Minibinder variants against a bacterial YXWGXW repeat-containing protein

Target, the YXWGXW repeat-containing protein (possibly a single domain of it): MKKFIIAAGIAILLSGTSFDCTARTIYVVKRPPAVKVMVKPKRPFARAVWIPGYWAWRSKKFVWVSGFWTKPRPGHIWIPGHWVKKRQGWVWRAGHWKRI

Starting minibinder, 78 residues: MSKEEMVAEVRRRMEELRQRARELGLEKDVSQPLYAAQVHADQLKDARESAARKIYEIIQDFLAEAENILEEGEAENQ

This is the structural model for those sequences.
């Protein structure tokens, strides 16, 4: 029997403090709607970063959260939030800044 | 790989994934990762060479997520 799961358990020790609720992973059974591809507002300044909109799961329904322009974070790129399909349902992965 | 080649490869791969999604009826399922990839593809065109490879890798991660969705759907339909 391979011990890959044991190694993953050690990694949990690094992440368990930031999101540790009784329902460790929230699965949404309903498939997210298609992304609303909308005309972006005019870029407000030369290096503005676009934060794409997304479907948020709120009160047992999907609600569209509009995109917006924001200031760049030096040395970083914005990673959009997105829904990941799993066998149990859909899981939200929040957007974040990634060092580049 | 040059930035122009990266842009061309991203465009090709995205079109392939969109076509597979249409064939499987999974267009809505892949819409979020493909949209995220498109946002970064727009950034790639304007990026300096020093940032281009990193942006390309991010795009490829989103394209891989879309492909995983399609592969899972193919397995469910088989």
């Amino acid at each position: 029997m391979k011990k890959f799961i044991i190694a993953a358990g050690i990694a949990i020790l690094l992440s368990g403090t930031s999101f540790d609720c009784t329902a460790r992973t929230i699965y949404v059974v309903k498939r997210p709607p298609a992304v609303k591809v909308m005309v972006k507002p005019k870029r407000p300044f030369a290096r503005a970063v676009w934060i794409p909109g997304y479907w948020a799961w709120r009160s047992k329904k999907f609600v569209w959260v509009s995109g917006f322009w924001t200031k760049p974070r030096p040395g970083h790129i914005w990673i959009p939030g997105h829904w990941v399909k799993k066998r149990q349902g859909w899981v939200w992965r929040a957007g974040h800044w990634k060092r580049i | 790989m040059s930035k122009e080649e990266m842009v061309a490869e991203v465009r090709r791969r995205m079109e392939e994934l969109r076509q597979r999604a249409r064939e499987l009826g999974l267009e809505k399922d892949v819409s979020q990762p493909l949209y995220a990839a498109q946002v970064h593809a727009d950034q790639l065109k304007d990026a300096r060479e020093s940032a281009a490879r990193k942006i390309y890798e991010i795009i490829q991660d989103f394209l891989a997520e879309a492909e995983n969705i399609l592969e899972e759907g193919e397995a469910e339909n088989q």

The site lay across the target's strands and loops. It combined a nonpolar surface (Val35, Trp50, Pro52, Ile77, Ile79, Pro80) with exposed backbone groups and basic residues such as Arg31 and Lys85. The binder met it with helices 2 and 3. All structures and outcomes here were computed, and none was tested experimentally. Each variant was built on and compared with the best design so far, called the template.

The Phe62Gly variant was predicted to bind the target far better than the starting design. Phe62, on binder helix 3, had rested against target Ile79, Pro80 and His82, whereas glycine made no lasting contact. Elsewhere, binder Gln43 reached target Ile77, and binder Asp46 gained a salt bridge to target Arg43 and a backbone hydrogen bond to target Arg47, while some packing on target Val35 and Ile79 was lost. Removing the ring may have let the helices settle more favorably. The swap was carried forward.

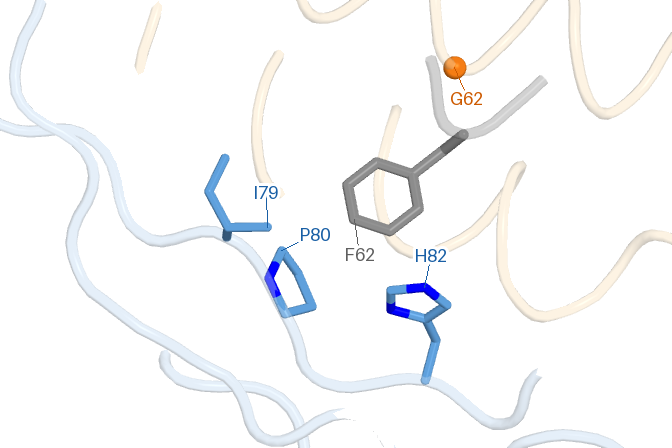
Phe62Gly beside target Ile79, Pro80 and His82, with the old side chain in gray, the new residue in orange and target residues in blue. Throughout, dashed lines are the polar contacts of just the one model drawn; the discussion ignores those that don't recur across predictions.

The predicted outcome of Tyr35Met for engagement of the target was an improvement. On binder helix 2, tyrosine had touched target Val35 and Pro52 and hydrogen-bonded to Trp50. Methionine gave up that bond, kept the packing and added target Pro80, which binder Val39 now also reached. A flexible nonpolar chain probably fitted between the prolines more easily than a rigid ring. This variant became the template.

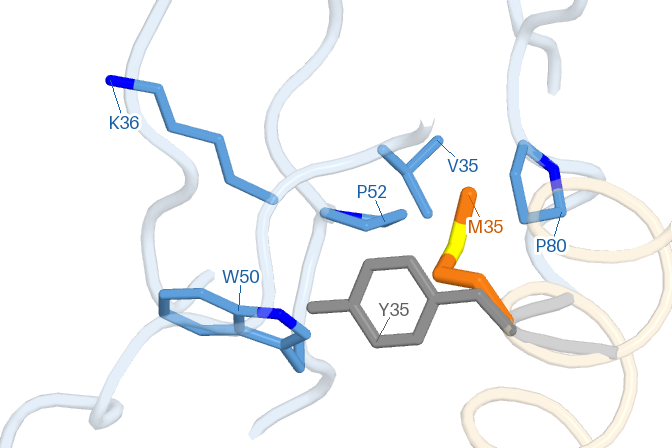
Tyr35Met with target Val35, Trp50, Pro52 and Pro80.

His40Val, within helix 2 of the binder, had a neutral influence on predicted binding. Histidine had lain against target Ile77 and hydrogen-bonded to the backbone of Trp78, while valine only grazed the stretch from Ile77 to Pro80. Contacts shifted elsewhere, including a new salt bridge from binder Asp29 to target Lys85, and the gains may have offset the losses. The template was unchanged.

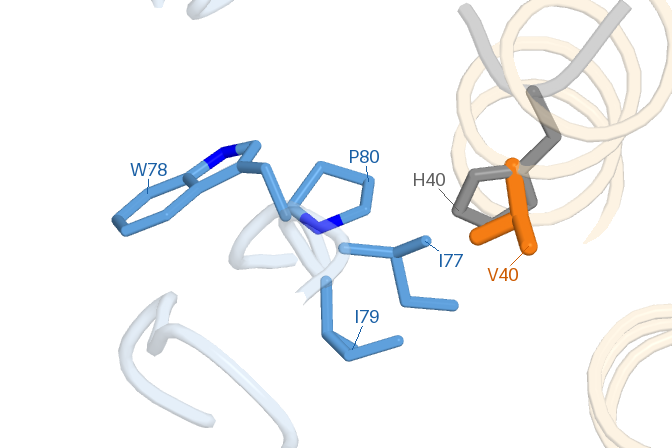
His40Val with target Ile77, Trp78, Ile79 and Pro80.

Variant Ser31Phe/Lys54Trp, modelled against the target, showed a large loss in affinity. Binder Ser31, on helix 2, had sat against target Ala34 and hydrogen-bonded to the backbone of Val35. Binder Lys54, on helix 3, had only brushed target Ile100. The variant could not be placed reliably, so its contacts were unknown. Crowding of the target loop by phenylalanine was plausible, but the two swaps were not separated. Both were dropped.

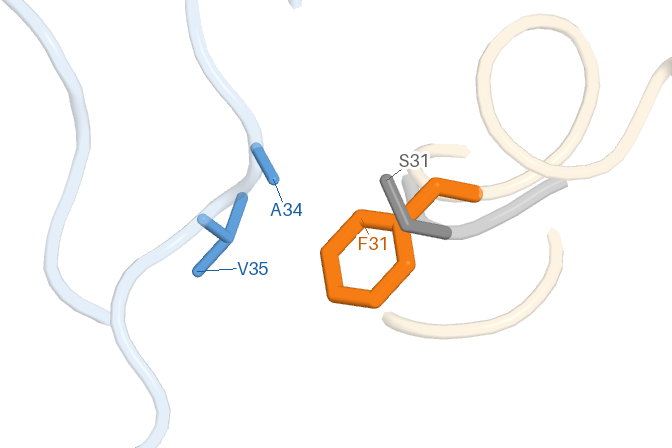
The Ser31Phe swap with target Ala34 and Val35.

Variant Asp29Tyr behaved in the prediction as a severely compromised binder. Aspartate on binder helix 2 had formed a salt bridge with target Arg31, and tyrosine merely leaned on that arginine. The ring was apparently a poor substitute for a compact polar partner, whether through its bulk or the lost interaction. Asp29 stayed.

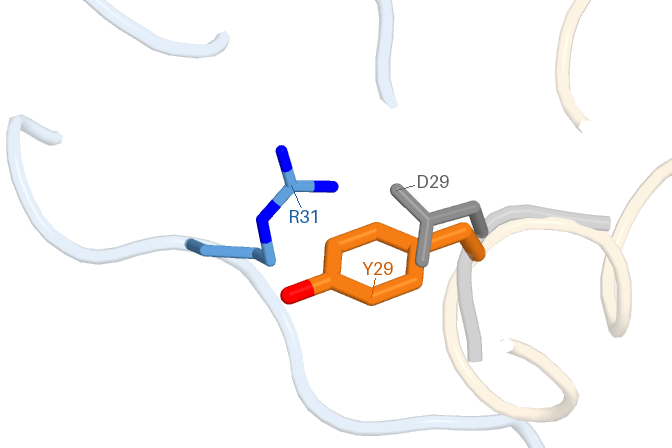
Asp29Tyr with target Arg31.

Carrying Ser31Met/His40Ile, the binder was expected to bind like the template. Both helix 2 positions lost their hydrogen bonds to the target backbone. In exchange, binder Met31 lay against target Ala34 and Val35, and binder Ile40 against target Ile79 and Pro80. The added nonpolar contact seemed only to repay the lost bonds, and neither swap was kept.

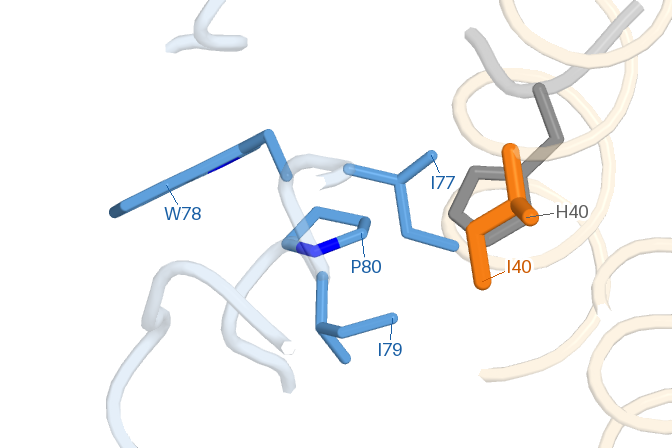
The His40Ile swap with target Ile77, Trp78, Ile79 and Pro80.

As for the Gly62Tyr variant, it was predicted to bind the target worse. Tyrosine on binder helix 3 scarcely reached target Ile79 and Pro80, where glycine had made no stable contact. Meanwhile, binder Met35 and Val39 lost target Pro80, and binder Gln43 lost target Val49. Together with the original phenylalanine, this suggested that a ring here hindered the seating of helix 2. Gly62 was retained.

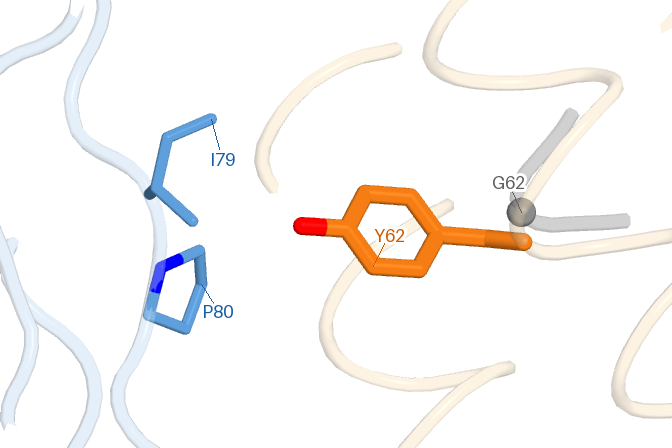
Gly62Tyr with target Ile79 and Pro80.

The computed outcome of Gln32Lys/Met35Tyr for engagement of the target was a large loss. On binder helix 2, Gln32 had contacted target His82 and Trp83 and hydrogen-bonded to the Trp83 backbone, but lysine kept only His82. Binder Tyr35 lacked methionine's contact with target Pro80, and the salt bridge from binder Asp29 to target Arg31 also disappeared. Tyrosine had already fared worse than methionine here. Lysine probably added to the cost by losing a hydrogen bond and bringing positive charge to a basic target. The pair was discarded.

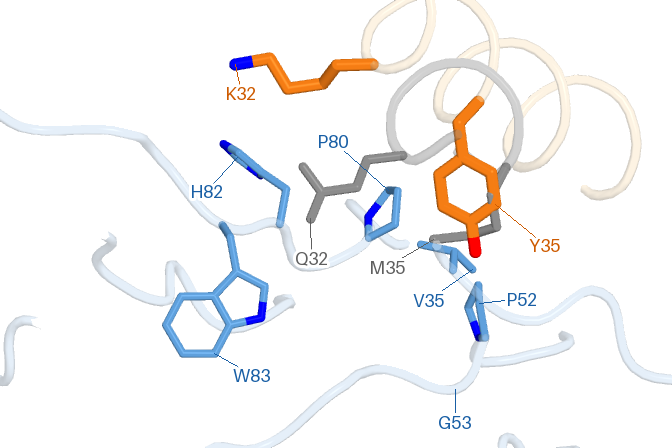
Gln32Lys/Met35Tyr with target Val35, Pro52, Pro80, His82 and Trp83.

Val39Tyr/His40Val, within helix 2 of the binder, favored binding in the model. Binder Val39 had touched target Pro52 and Pro80. Tyrosine kept both, added Trp78 and hydrogen-bonded to the backbone of Trp50. Binder Val40 again gave up histidine's bond to target Trp78 and only skimmed the surface. The binder shifted, so that its Lys28 gained a backbone hydrogen bond to target Arg31 and its Ser31 lost the bond to target Val35. Because His40Val alone had been neutral, Tyr39 was the likely source of the gain, although it may have needed the smaller neighbor. Both swaps entered the template.

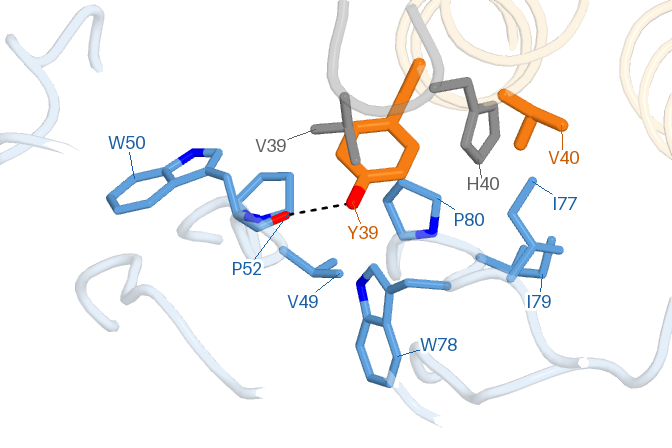
Val39Tyr/His40Val with target Trp50, Pro52, Ile77, Trp78 and Pro80.

Variant Pro33His/Glu76Val, assessed against the target, showed a loss in predicted affinity. On binder helix 2, His33 kept proline's contact with target His82 and added Val84. On helix 3, Val76 lost glutamate's faint contact with target Arg87. Binder Glu65 lost both its hydrogen bond to target His82 and its packing on Val84. Histidine may have displaced it, though removing a negative charge near a basic target could also have mattered. Neither swap was kept.

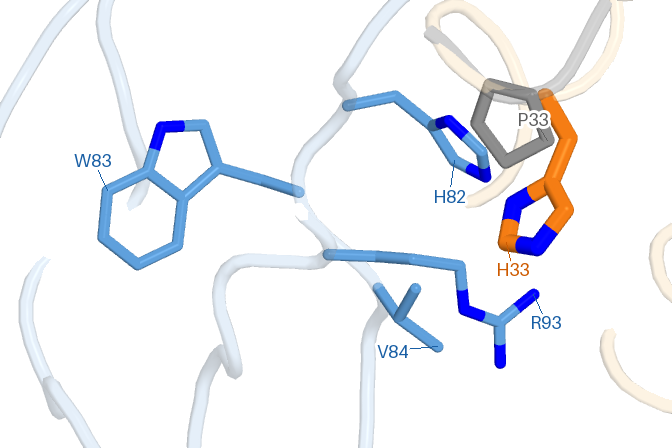
The Pro33His swap with target His82, Trp83, Val84 and Arg93.

Variant Pro33Asn behaved in the model as a binder equivalent to the template. Proline had rested on target His82, whereas asparagine made only glancing contact with His82, Trp83 and Val84. Binder Ile69 moved from target Val84 to Lys85. Binder Glu65 again lost its hydrogen bond to target His82, so that bond alone was unlikely to explain the preceding result. The binder kept Pro33.

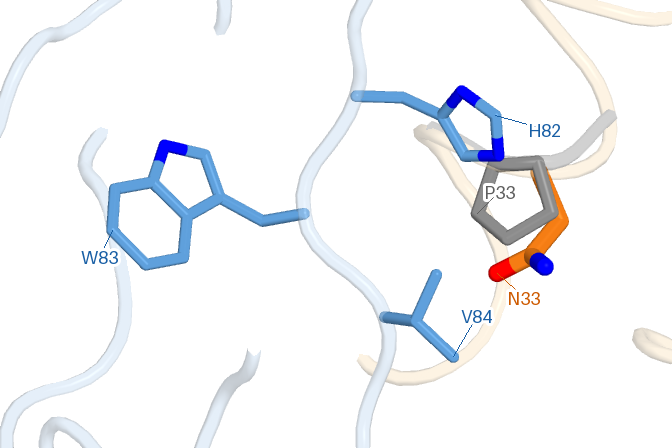
Pro33Asn with target His82, Trp83 and Val84.

Carrying Lys54Gly, the binder was predicted to bind like the template. Lysine on binder helix 3 had touched target Ile100 while lying near the like charge of target Lys98. Glycine removed both interactions, and binder Ala51 also lost target Ile100. Relief of repulsion may have balanced the lost packing. The swap was not adopted.

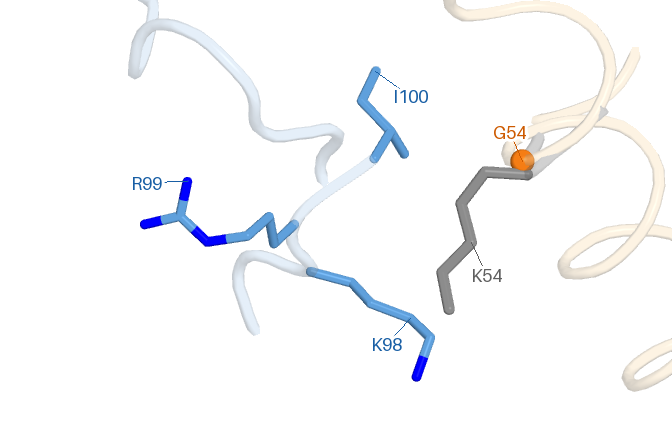
Lys54Gly with target Lys98, Arg99 and Ile100.

With the Glu76Tyr variant, computed binding was about the same. Glutamate near the end of binder helix 3 had hardly reached target Arg87, and tyrosine found no steady partner. The position appeared peripheral, which made His33 the likelier cause of the Pro33His/Glu76Val loss without proving it. Glu76 remained.

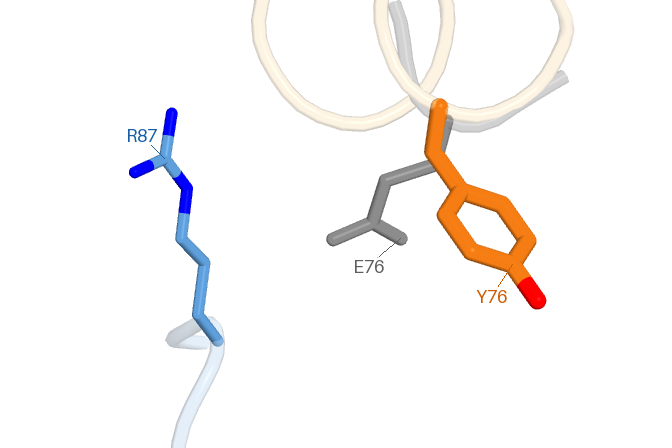
Glu76Tyr with target Arg87.

The predicted outcome of Asp29Asn for engagement of the target was essentially no change. Asparagine on binder helix 2 replaced the salt bridge to target Arg31 with a hydrogen bond and still lay against target Lys85. Set beside Asp29Tyr, this suggested that small size and a polar link to the arginine mattered more than charge. The template kept aspartate.

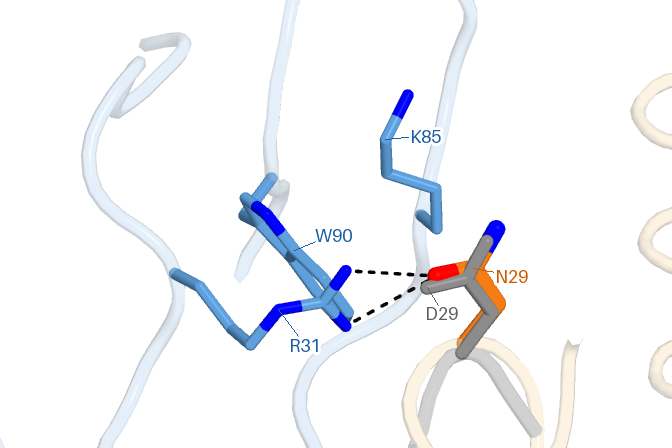
Asp29Asn with target Arg31, Lys85 and Trp90.

Lys28Phe, within helix 2 of the binder, strongly disfavored binding in the prediction. Lysine had made a backbone hydrogen bond to target Arg31, and no dependable arrangement of the complex emerged with phenylalanine. A backbone bond need not depend on the side chain, so the contacts did not explain the loss. The swap was dropped.

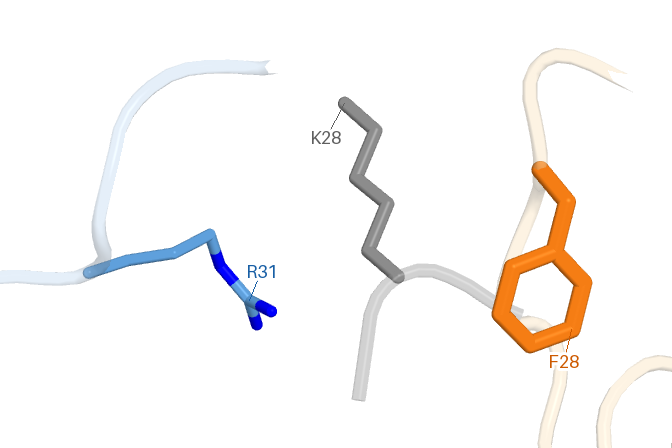
Lys28Phe, laid onto the template's pose, with target Arg31.

Variant Lys54Arg, modelled against the target, showed no appreciable change in affinity. Arginine on binder helix 3 kept the contact with target Ile100 and added a hydrogen bond to the backbone of Arg99, but it still placed positive charge near target Lys98. With glycine, lysine and arginine all comparable, the position seemed to contribute little on balance. The template stood.

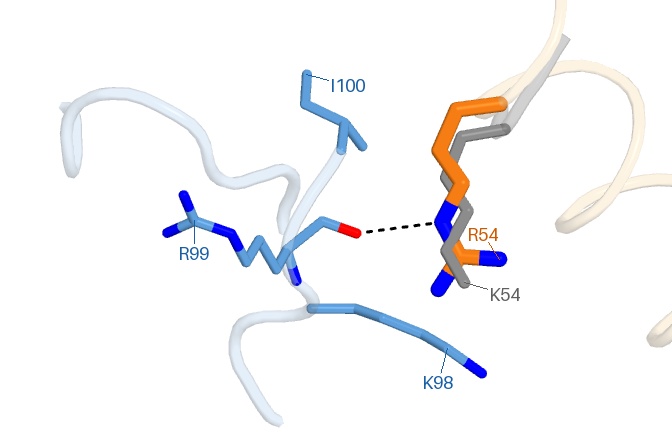
Lys54Arg with target Lys98, Arg99 and Ile100.

The best design overall carried Tyr35Met/Val39Tyr/His40Val/Phe62Gly and was predicted to bind far better than the starting minibinder.

Final sequence: MSKEEMVAEVRRRMEELRQRARELGLEKDVSQPLMAAQYVADQLKDARESAARKIYEIIQDGLAEAENILEEGEAENQ

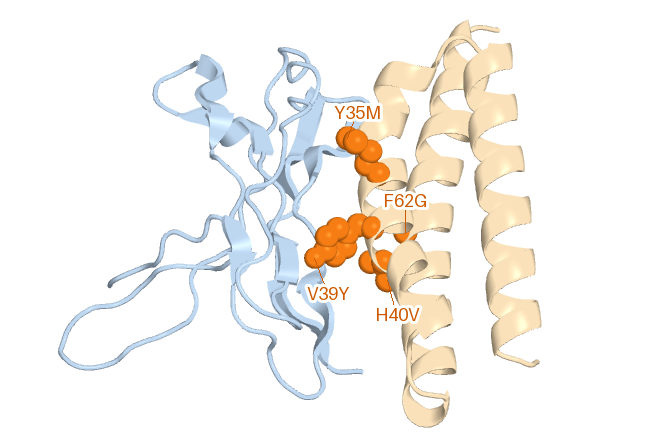
The whole final complex, with the target in pale blue, the binder in pale orange and the side chains that differ from the start as orange spheres.

The predictions favored an interface carried mainly by binder helix 2. They preferred a small polar residue at 29, aspartate or asparagine, facing target Arg31, and a flexible methionine at 35 against target Val35. Tyrosine at 39, introduced with valine at 40, covered target Pro52, Trp78 and Pro80 while bonding to the Trp50 backbone. Binder Lys28 and Gln32 were best left in place, linked to target Arg31 and Trp83 respectively. On helix 3, the largest gain came from glycine at 62, which had no steady contact of its own. Binder Ile55, Ile58 and Ile69 supplied packing and Glu65 paired with target His82 and Arg93, though these binder positions were never varied.

Binder positions 40, 54 and 76 tolerated some quite different side chains. The predictions disfavored aromatic rings at binder positions 28, 29 and 62 and tyrosine at 35, along with the pairs Ser31Phe/Lys54Trp, Gln32Lys/Met35Tyr and Pro33His/Glu76Val. Added bulk appeared to pay only where it both fitted the target's proline-rich surface and offered a hydrogen bond to its backbone.